A tyrosine sits between arginines on one helix of this target, an excisionase family DNA-binding protein from an Actinomycetes bacterium. The binder is a nanobody with three variable loops, CDR1, CDR2 and CDR3, and residues are numbered sequentially along each chain.

Target sequence: MSERQITEWLSSGDAAELLGIGTRTLYRFIDEGRLPAYRFGRVIRLQRHEVESFVSSCRIEPGSLDHLHPELAVTEISQIASSAM

Starting nanobody: QVQLVESGGGSVQAGGSLRLSCAASGNTPLLALMGWFRQGPGKEREGVASINWDDGSTYYTDSVKGRFTISQDNAKNTIYLQMNSLKPEDTAMYFCAGTFEGFSDPLNPDNYFYWGRGTQVTVSS

Predicted starting complex, target first:
Amino acid sequence: MSERQITEWLSSGDAAELLGIGTRTLYRFIDEGRLPAYRFGRVIRLQRHEVESFVSSCRIEPGSLDHLHPELAVTEISQIASSAM
Amino acid sequence: QVQLVESGGGSVQAGGSLRLSCAASGNTPLLALMGWFRQGPGKEREGVASINWDDGSTYYTDSVKGRFTISQDNAKNTIYLQMNSLKPEDTAMYFCAGTFEGFSDPLNPDNYFYWGRGTQVTVSS
Repeated sequence: MSERQITEWLSSGDAAELLGIGTRTLYRFIDEGRLPAYRFGRVIRLQRHEVESFVSSCRIEPGSLDHLHPELAVTEISQIASSAM
Repeated sequence: QVQLVESGGGSVQAGGSLRLSCAASGNTPLLALMGWFRQGPGKEREGVASINWDDGSTYYTDSVKGRFTISQDNAKNTIYLQMNSLKPEDTAMYFCAGTFEGFSDPLNPDNYFYWGRGTQVTVSS
């Protein structure tokens, strides 16, 4: 149900593996303040949802040509939907 | 970003004493272990002493036990190495190092992420 209140904790190794990066790179992201992390005594832990949010923020937009707008394609899609079959 | 700056190196006669300091700045709450490492001419870098920043637990290589003391001043984000009864064999470039986690061999330099530029210690006969 909607009872998923339990935080999923990742070790630094698991987080690095999830991201496909080395531990040194993971520590750099934490040090730069880009990736949230938590110190529990002698170890660092990361919350899975914050690692996943970090991934989303790293996405490079395909075609990064923001002055070329695709509004022409939207008009064609609307016409197809109204005339189905 | 964490930065480490060593000071206190110099030349001293055998049997003398020196005190090294390493000031940490930047994201220092991320550090779990800090330590001192040294590299003599033509040798690999070796661990000398390290300290757990949370509980103050210390570790020493056998050749310096009883002569060197590592300590910390958390208010100044600084660690120290008091070196007594110095021997010519202690001549080396001494480096301060820090790492975010570290329970595997606290004197293994491969486990340390941040490094200072080093300070030279020379012990003459």

All structures and outcomes here are computed, and none is measured. Each trial edits the nanobody and compares it with the parent, the best design so far.

## Trial 1: Tyr59Trp

What does a larger aromatic ring do at CDR2 position 59?

Result: Tyr59Trp is predicted to be neutral, and the parent stays. Neither design has a reliably predicted position on the target, so there are no contacts to compare.

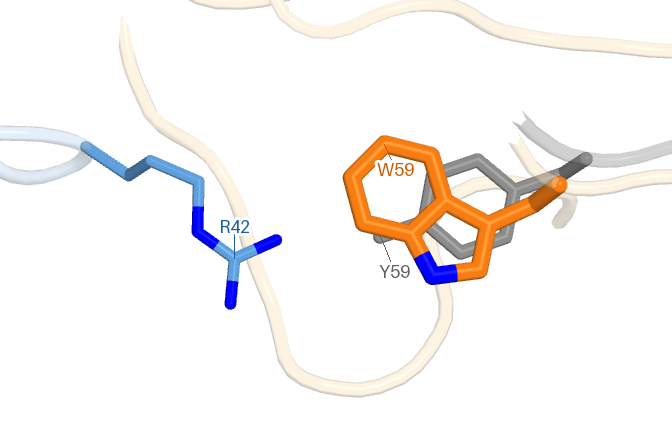
Tyr59Trp near target Arg42, with the old side chain gray, the new one orange and target residues blue. The close-ups each come from a single predicted structure, whose polar contacts are dashed; some don't hold up in repeat predictions, and the text doesn't count them.

## Trial 2: Glu101Asn

What happens when a CDR3 glutamate becomes a shorter, neutral amide?

Result: Glu101Asn underperforms in silico. The side chain loses reach and charge, but with both poses uncertain, contacts cannot say which matters.

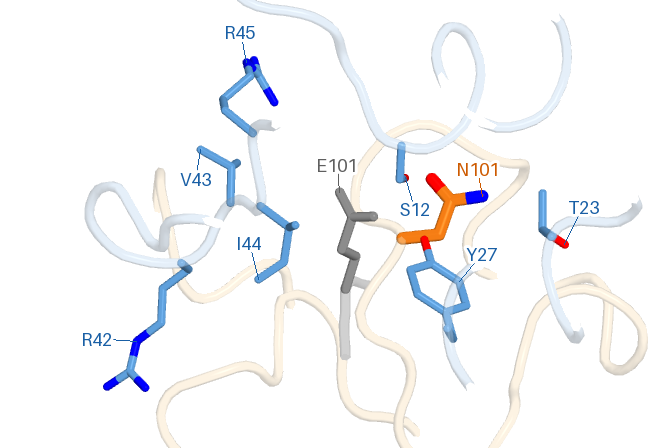
Glu101Asn with target residues including Ser12, Tyr27 and Ile44.

## Trial 3: Leu31Tyr

How does tyrosine compare with leucine at position 31 of CDR1?

Result: Leu31Tyr is predicted to be deleterious. It adds a ring and a hydroxyl, but neither design docks convincingly enough to show why that hurts.

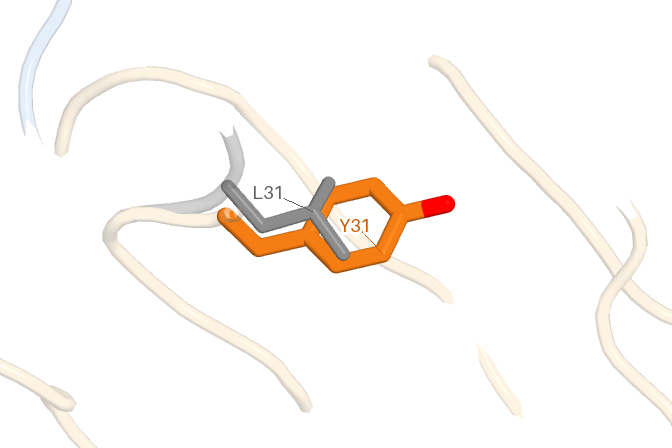
Leu31Tyr, with the old binder laid onto the new pose and no target residue close enough to draw.

## Trial 4: Glu101Val

How does a small hydrophobic residue fare at CDR3 position 101?

Result: Glu101Val underperforms in silico. Valine's side chain cannot form hydrogen bonds, though the uncertain poses leave the cause open.

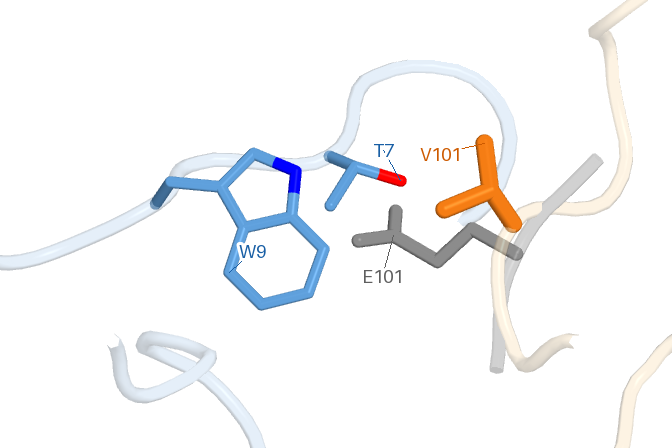
Glu101Val with target Thr7 and Trp9, the old binder laid onto the new pose.

## Trial 5: Phe100Leu

What follows from trading a CDR3 aromatic ring for a branched chain?

Result: Phe100Leu is predicted to be beneficial and becomes the parent. A credible pose emerges, in which Leu100 rests against target Tyr27 and Ile44 while its backbone hydrogen-bonds to target Arg39. Leucine may fit between this helix and strand more easily than a broad, rigid ring.

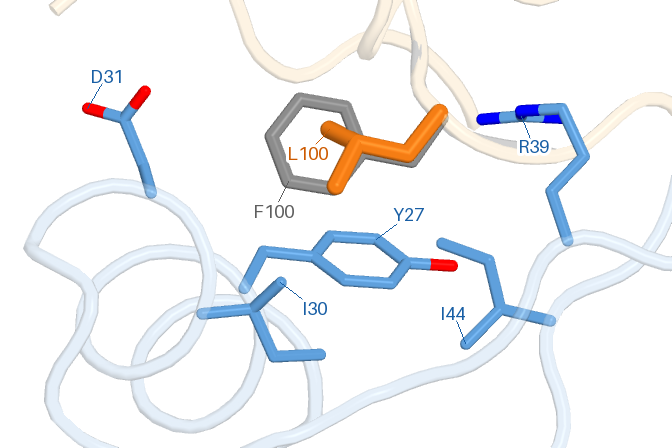
Phe100Leu with target Tyr27, Ile30, Asp31, Arg39 and Ile44.

## Trial 6: Leu30Pro

What does proline do at position 30 of CDR1?

Result: Leu30Pro underperforms in silico. Leu30 lies against target Asp31 and makes a backbone hydrogen bond to target Arg39, whereas the variant has no dependable pose. Proline restricts the backbone and may bend the loop away from that arrangement.

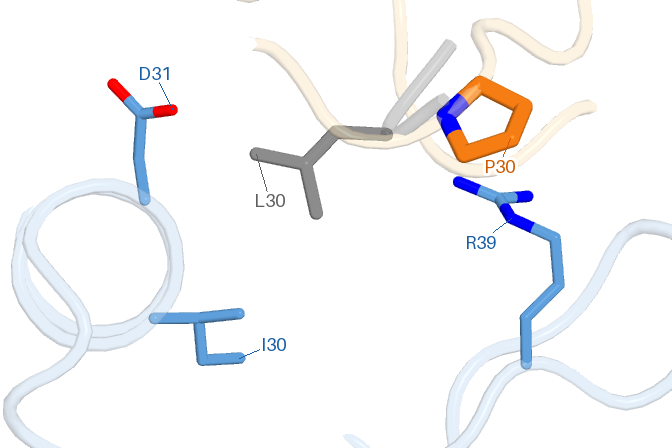
Leu30Pro with target Ile30, Asp31 and Arg39.

## Trial 7: Phe113Trp

What comes of enlarging the ring at CDR3 position 113?

Result: Phe113Trp is predicted to be strongly deleterious. Phe113 sits against Arg24, Tyr27 and Arg28 of the target helix, where an aromatic face suits both the tyrosine and the flat arginine tips. With tryptophan the pose becomes uncertain, perhaps because the double ring is too large.

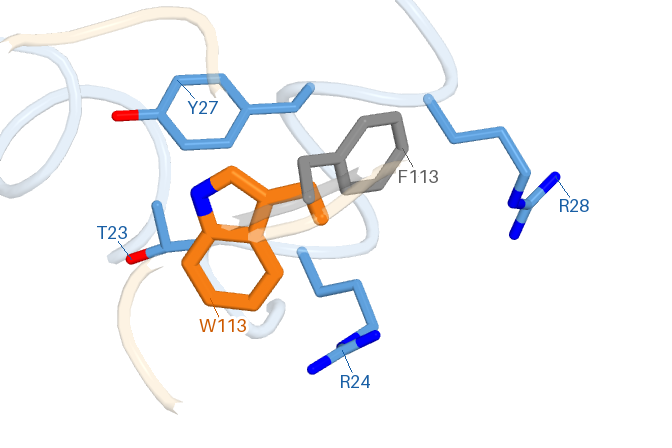
Phe113Trp with target Thr23, Arg24, Tyr27 and Arg28.

## Trial 8: Glu101Leu

How does leucine, of similar bulk but uncharged, compare with CDR3's Glu101?

Result: Glu101Leu underperforms by a wide margin in silico. Glu101 hydrogen-bonds to target Ser12, Tyr27 and the backbone of Ile44, and packs against target Val43 and Ile44. Leucine could supply packing but none of those bonds, which may be why no reliable pose remains.

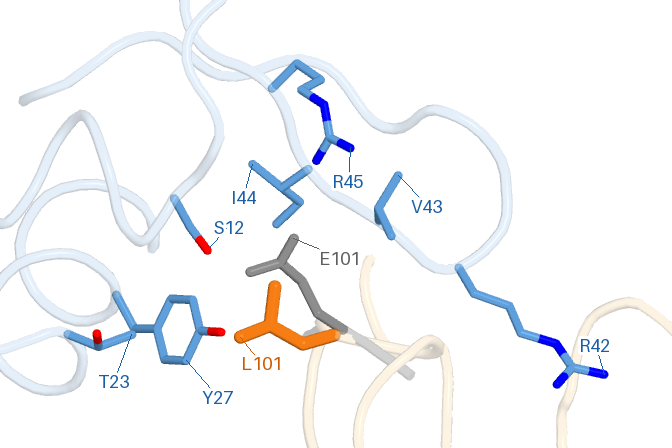
Glu101Leu laid onto the parent's pose, with target residues including Ser12, Tyr27, Val43 and Ile44.

## Trial 9: Tyr112Glu

What does a negative charge do at CDR3 position 112?

Result: Tyr112Glu is predicted to be deleterious, and the pose becomes unclear. Tyr112 hydrogen-bonds to target Arg24 through its backbone, which glutamate could also do, so the contacts do not explain the loss. The ring may help shape the loop.

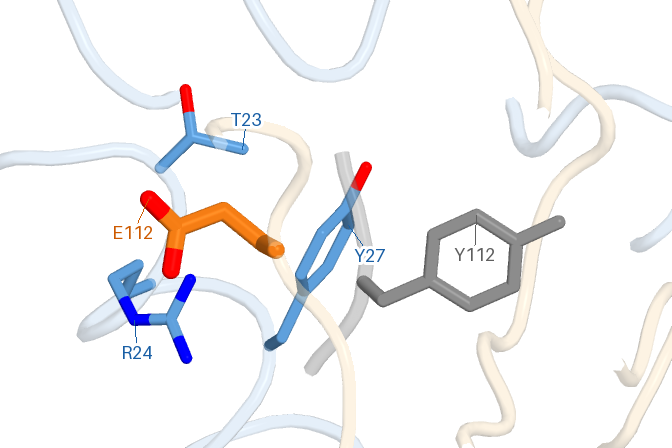
Tyr112Glu laid onto the parent's pose, with target Thr23, Arg24 and Tyr27.

## Trial 10: Phe113Leu

How does a ring-to-leucine swap play out at CDR3 position 113?

Result: Phe113Leu underperforms in silico. The variant cannot be placed with confidence. Leucine is hydrophobic, but probably covers target Arg24, Tyr27 and Arg28 less well than a flat ring.

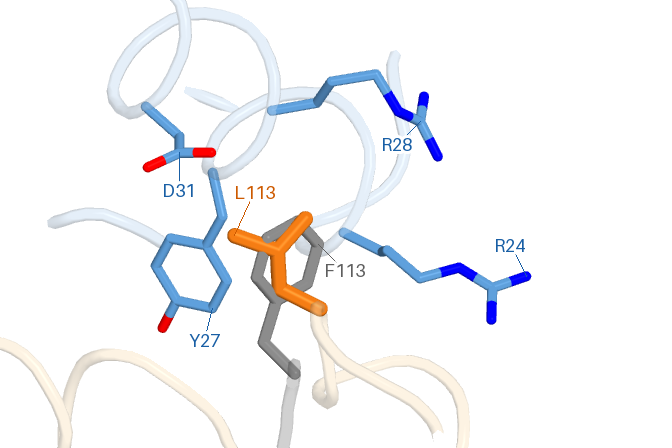
Phe113Leu with target Arg24, Tyr27, Arg28 and Asp31.

## Trial 11: Asn27Asp

What happens when a CDR1 amide becomes an acid of the same size?

Result: Asn27Asp is predicted to be deleterious, leaving no trustworthy pose. Asn27 has no consistent contact with the target, so no lost bond accounts for this. Repulsion from nearby target Asp31 is one possibility.

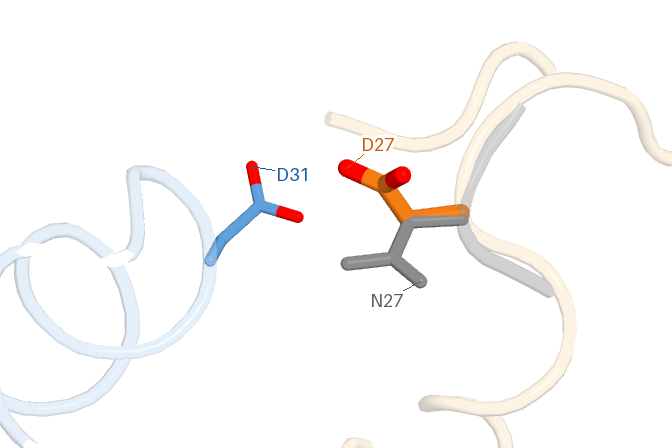
Asn27Asp laid onto the parent's pose, with target Asp31.

## Trial 12: Leu30Ile

What does moving the side chain's branch do at CDR1 position 30?

Result: Leu30Ile is predicted to be neutral, so Leu30 stays. Isoleucine keeps the packing on target Asp31 and the backbone bond to target Arg39. The binder's Asn27 gains a hydrogen bond to the backbone of target Asp31, with no clear overall benefit.

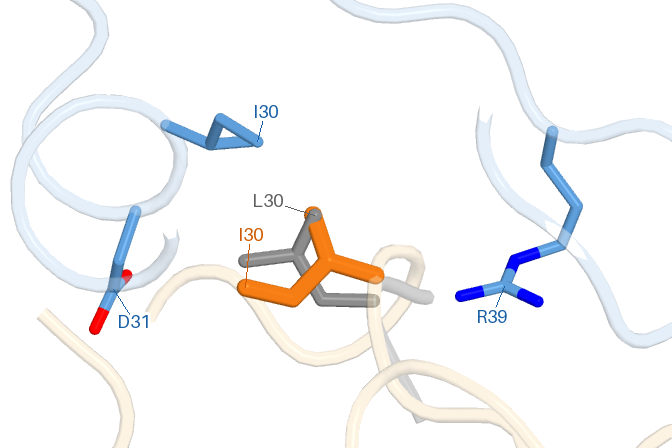
Leu30Ile with target Ile30, Asp31 and Arg39.

## Trial 13: Phe113Ile

How does isoleucine fare at CDR3 position 113?

Result: Phe113Ile underperforms in silico. The packing against target Arg24, Tyr27 and Arg28 gives way to an uncertain pose. Taken with leucine and tryptophan, this suggests that both a flat shape and moderate size matter here.

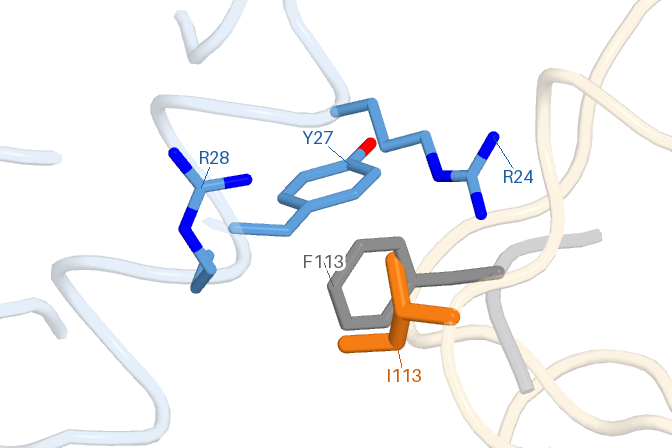
Phe113Ile with target Arg24, Tyr27 and Arg28.

## Trial 14: Gly102Glu

What happens when a CDR3 glycine acquires a long acidic side chain?

Result: Gly102Glu outperforms the parent in silico and replaces it. Gly102 makes a backbone-to-backbone hydrogen bond with Arg42, in a target loop. Glu102 keeps that bond, lies along the arginine and forms a salt bridge with it, while the binder's Ser57 gains a hydrogen bond to the same residue. The added packing and charge pairing plausibly explain the gain.

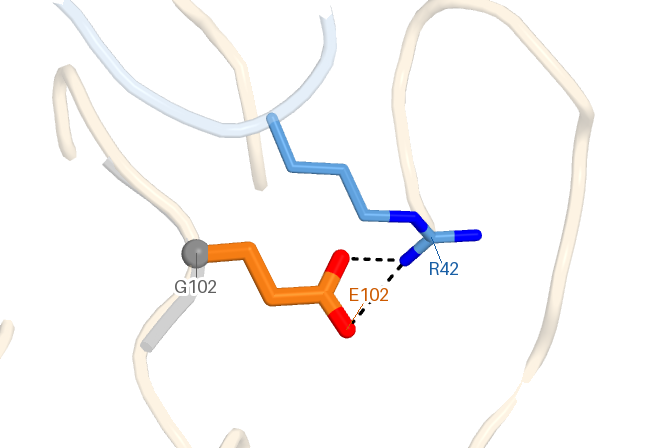
Gly102Glu with target Arg42.

## Trial 15: Leu31Gln

What does a polar amide do at CDR1 position 31?

Result: Leu31Gln is predicted to be highly deleterious, and the pose is no longer dependable. Leu31 only grazes target Arg39, too little to explain so large a drop. Since tyrosine also fared poorly, leucine may support the loop's own shape.

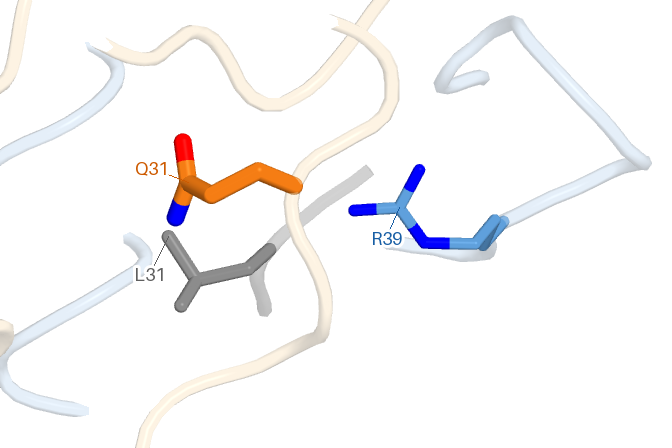
Leu31Gln with target Arg39.

## Trial 16: Leu100Phe

With Glu102 present, what does restoring phenylalanine at CDR3 position 100 do?

Result: Leu100Phe underperforms in silico. Leu100 contacts target Tyr27 and bonds through its backbone to target Arg39, while the ring leaves the placement in doubt again. The preference for leucine holds in both backgrounds.

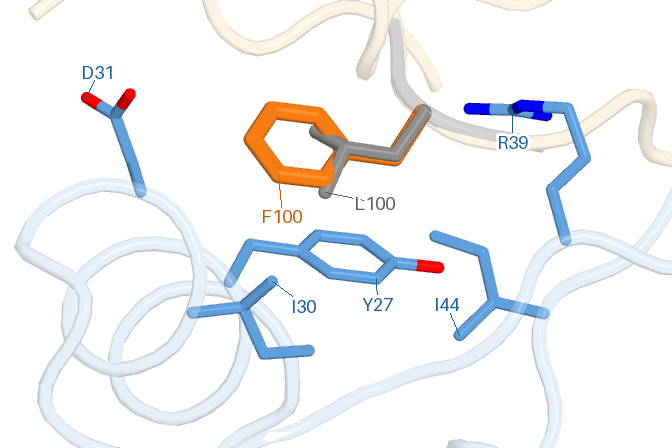
Leu100Phe with target Tyr27, Ile30, Asp31, Arg39 and Ile44.

## Trial 17: Asn52Tyr

What comes of replacing a small CDR2 amide with an aromatic ring?

Result: Asn52Tyr is predicted to be strongly beneficial and becomes the parent. Asn52 hardly reaches target Arg42, whereas Tyr52 packs against it, possibly through a cation–π interaction.

The binder's other residues regroup. Asp54 gains packing and a salt bridge with target Arg42, and Glu102 now touches target Val43. Ser57 and Tyr59 lose their hydrogen bonds to the arginine, and Glu102 loses its salt bridge to it. The gain may reflect this whole rearrangement as much as the ring's own contact.

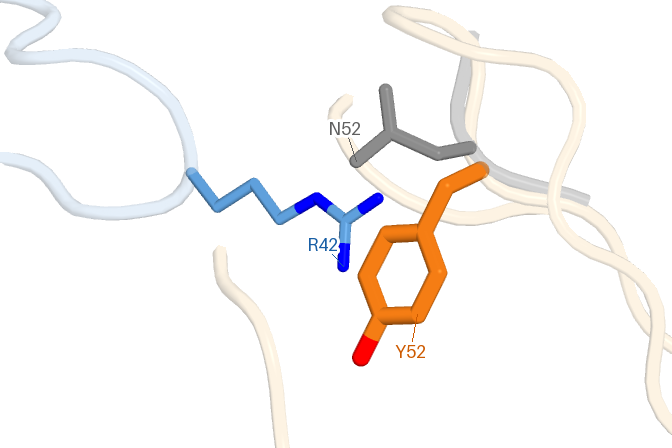
Asn52Tyr with target Arg42.

## Trial 18: Tyr52Lys

How does a flexible, positively charged chain fare at CDR2 position 52?

Result: Tyr52Lys underperforms severely in silico, with no convincing pose. Lysine removes the ring that lies against target Arg42 and probably repels the arginine as well.

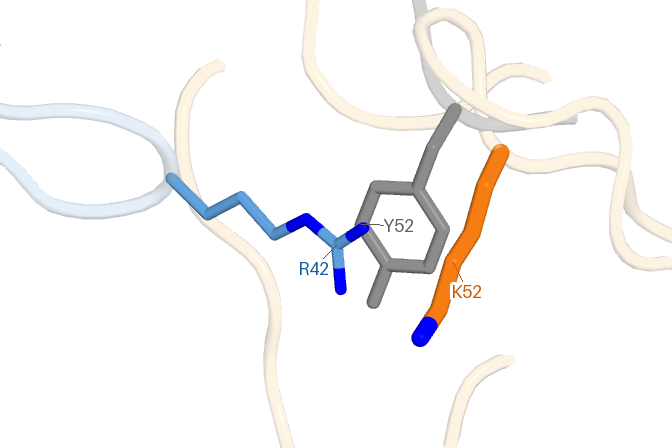
Tyr52Lys with target Arg42.

## Trial 19: Glu101Trp

What does a large aromatic side chain do at CDR3 position 101?

Result: Glu101Trp is predicted to be strongly deleterious, and the pose becomes unreliable. Glu101 packs among target Tyr27, Val43 and Ile44 and hydrogen-bonds to target Ser12, Tyr27 and the Ile44 backbone. Like asparagine, valine and leucine, tryptophan lacks the long-reaching carboxylate that this site appears to need.

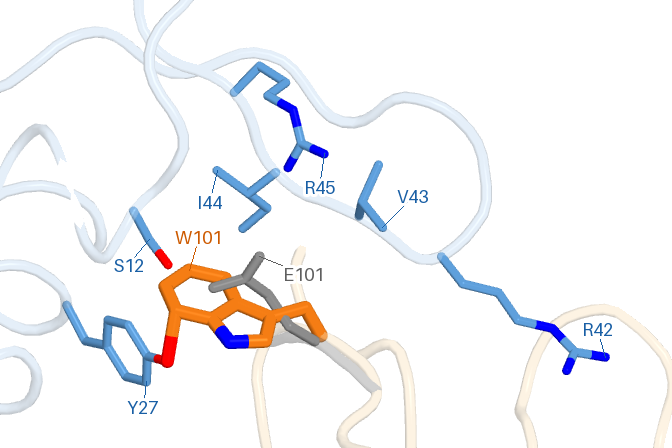
Glu101Trp with target residues including Ser12, Tyr27, Val43 and Ile44.

## What the predictions favor

The best design is the one from trial 17, carrying Asn52Tyr + Phe100Leu + Gly102Glu. It far outperforms the start in silico, although its predicted interface is only moderately confident.

Final nanobody: QVQLVESGGGSVQAGGSLRLSCAASGNTPLLALMGWFRQGPGKEREGVASIYWDDGSTYYTDSVKGRFTISQDNAKNTIYLQMNSLKPEDTAMYFCAGTLEEFSDPLNPDNYFYWGRGTQVTVSS

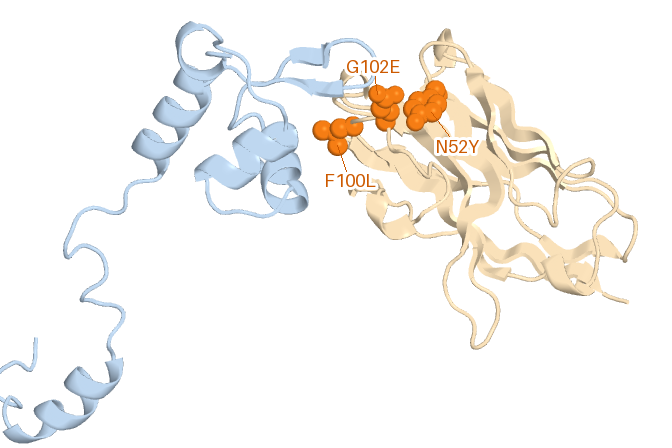
The whole final complex, with the target pale blue, the binder pale orange and side chains that differ from the start as orange spheres.

The predictions favor a CDR3 fitted around target Tyr27. That means leucine over phenylalanine at binder position 100, and glutamate at 101 to bond with target Ser12, Tyr27 and the Ile44 backbone. Position 113 does best with phenylalanine against target Arg24, Tyr27 and Arg28, and Tyr112 is worth keeping beside it.

Target Arg42 is best met with a ring and acidic partners. Binder Tyr52 packs against it, Asp54 and Asp55 form salt bridges, and Glu102 supplies packing and a backbone bond.

Target Arg39 takes hydrogen bonds from the backbones of binder Pro29, Leu30 and Leu100, and position 30 accepts leucine or isoleucine. Target Asp31 is met by binder Leu30, Tyr114 and framework residues Gln1 and Val2. The last three, like Pro29, Asp54 and Asp55, are untested by edits.

In the binder, the predictions argue against replacing Glu101, putting larger or aliphatic residues at 113, or placing lysine at 52. They also disfavor proline at 30, acids at 27 and 112, and tyrosine or glutamine in place of Leu31, even though that leucine has little contact with the target.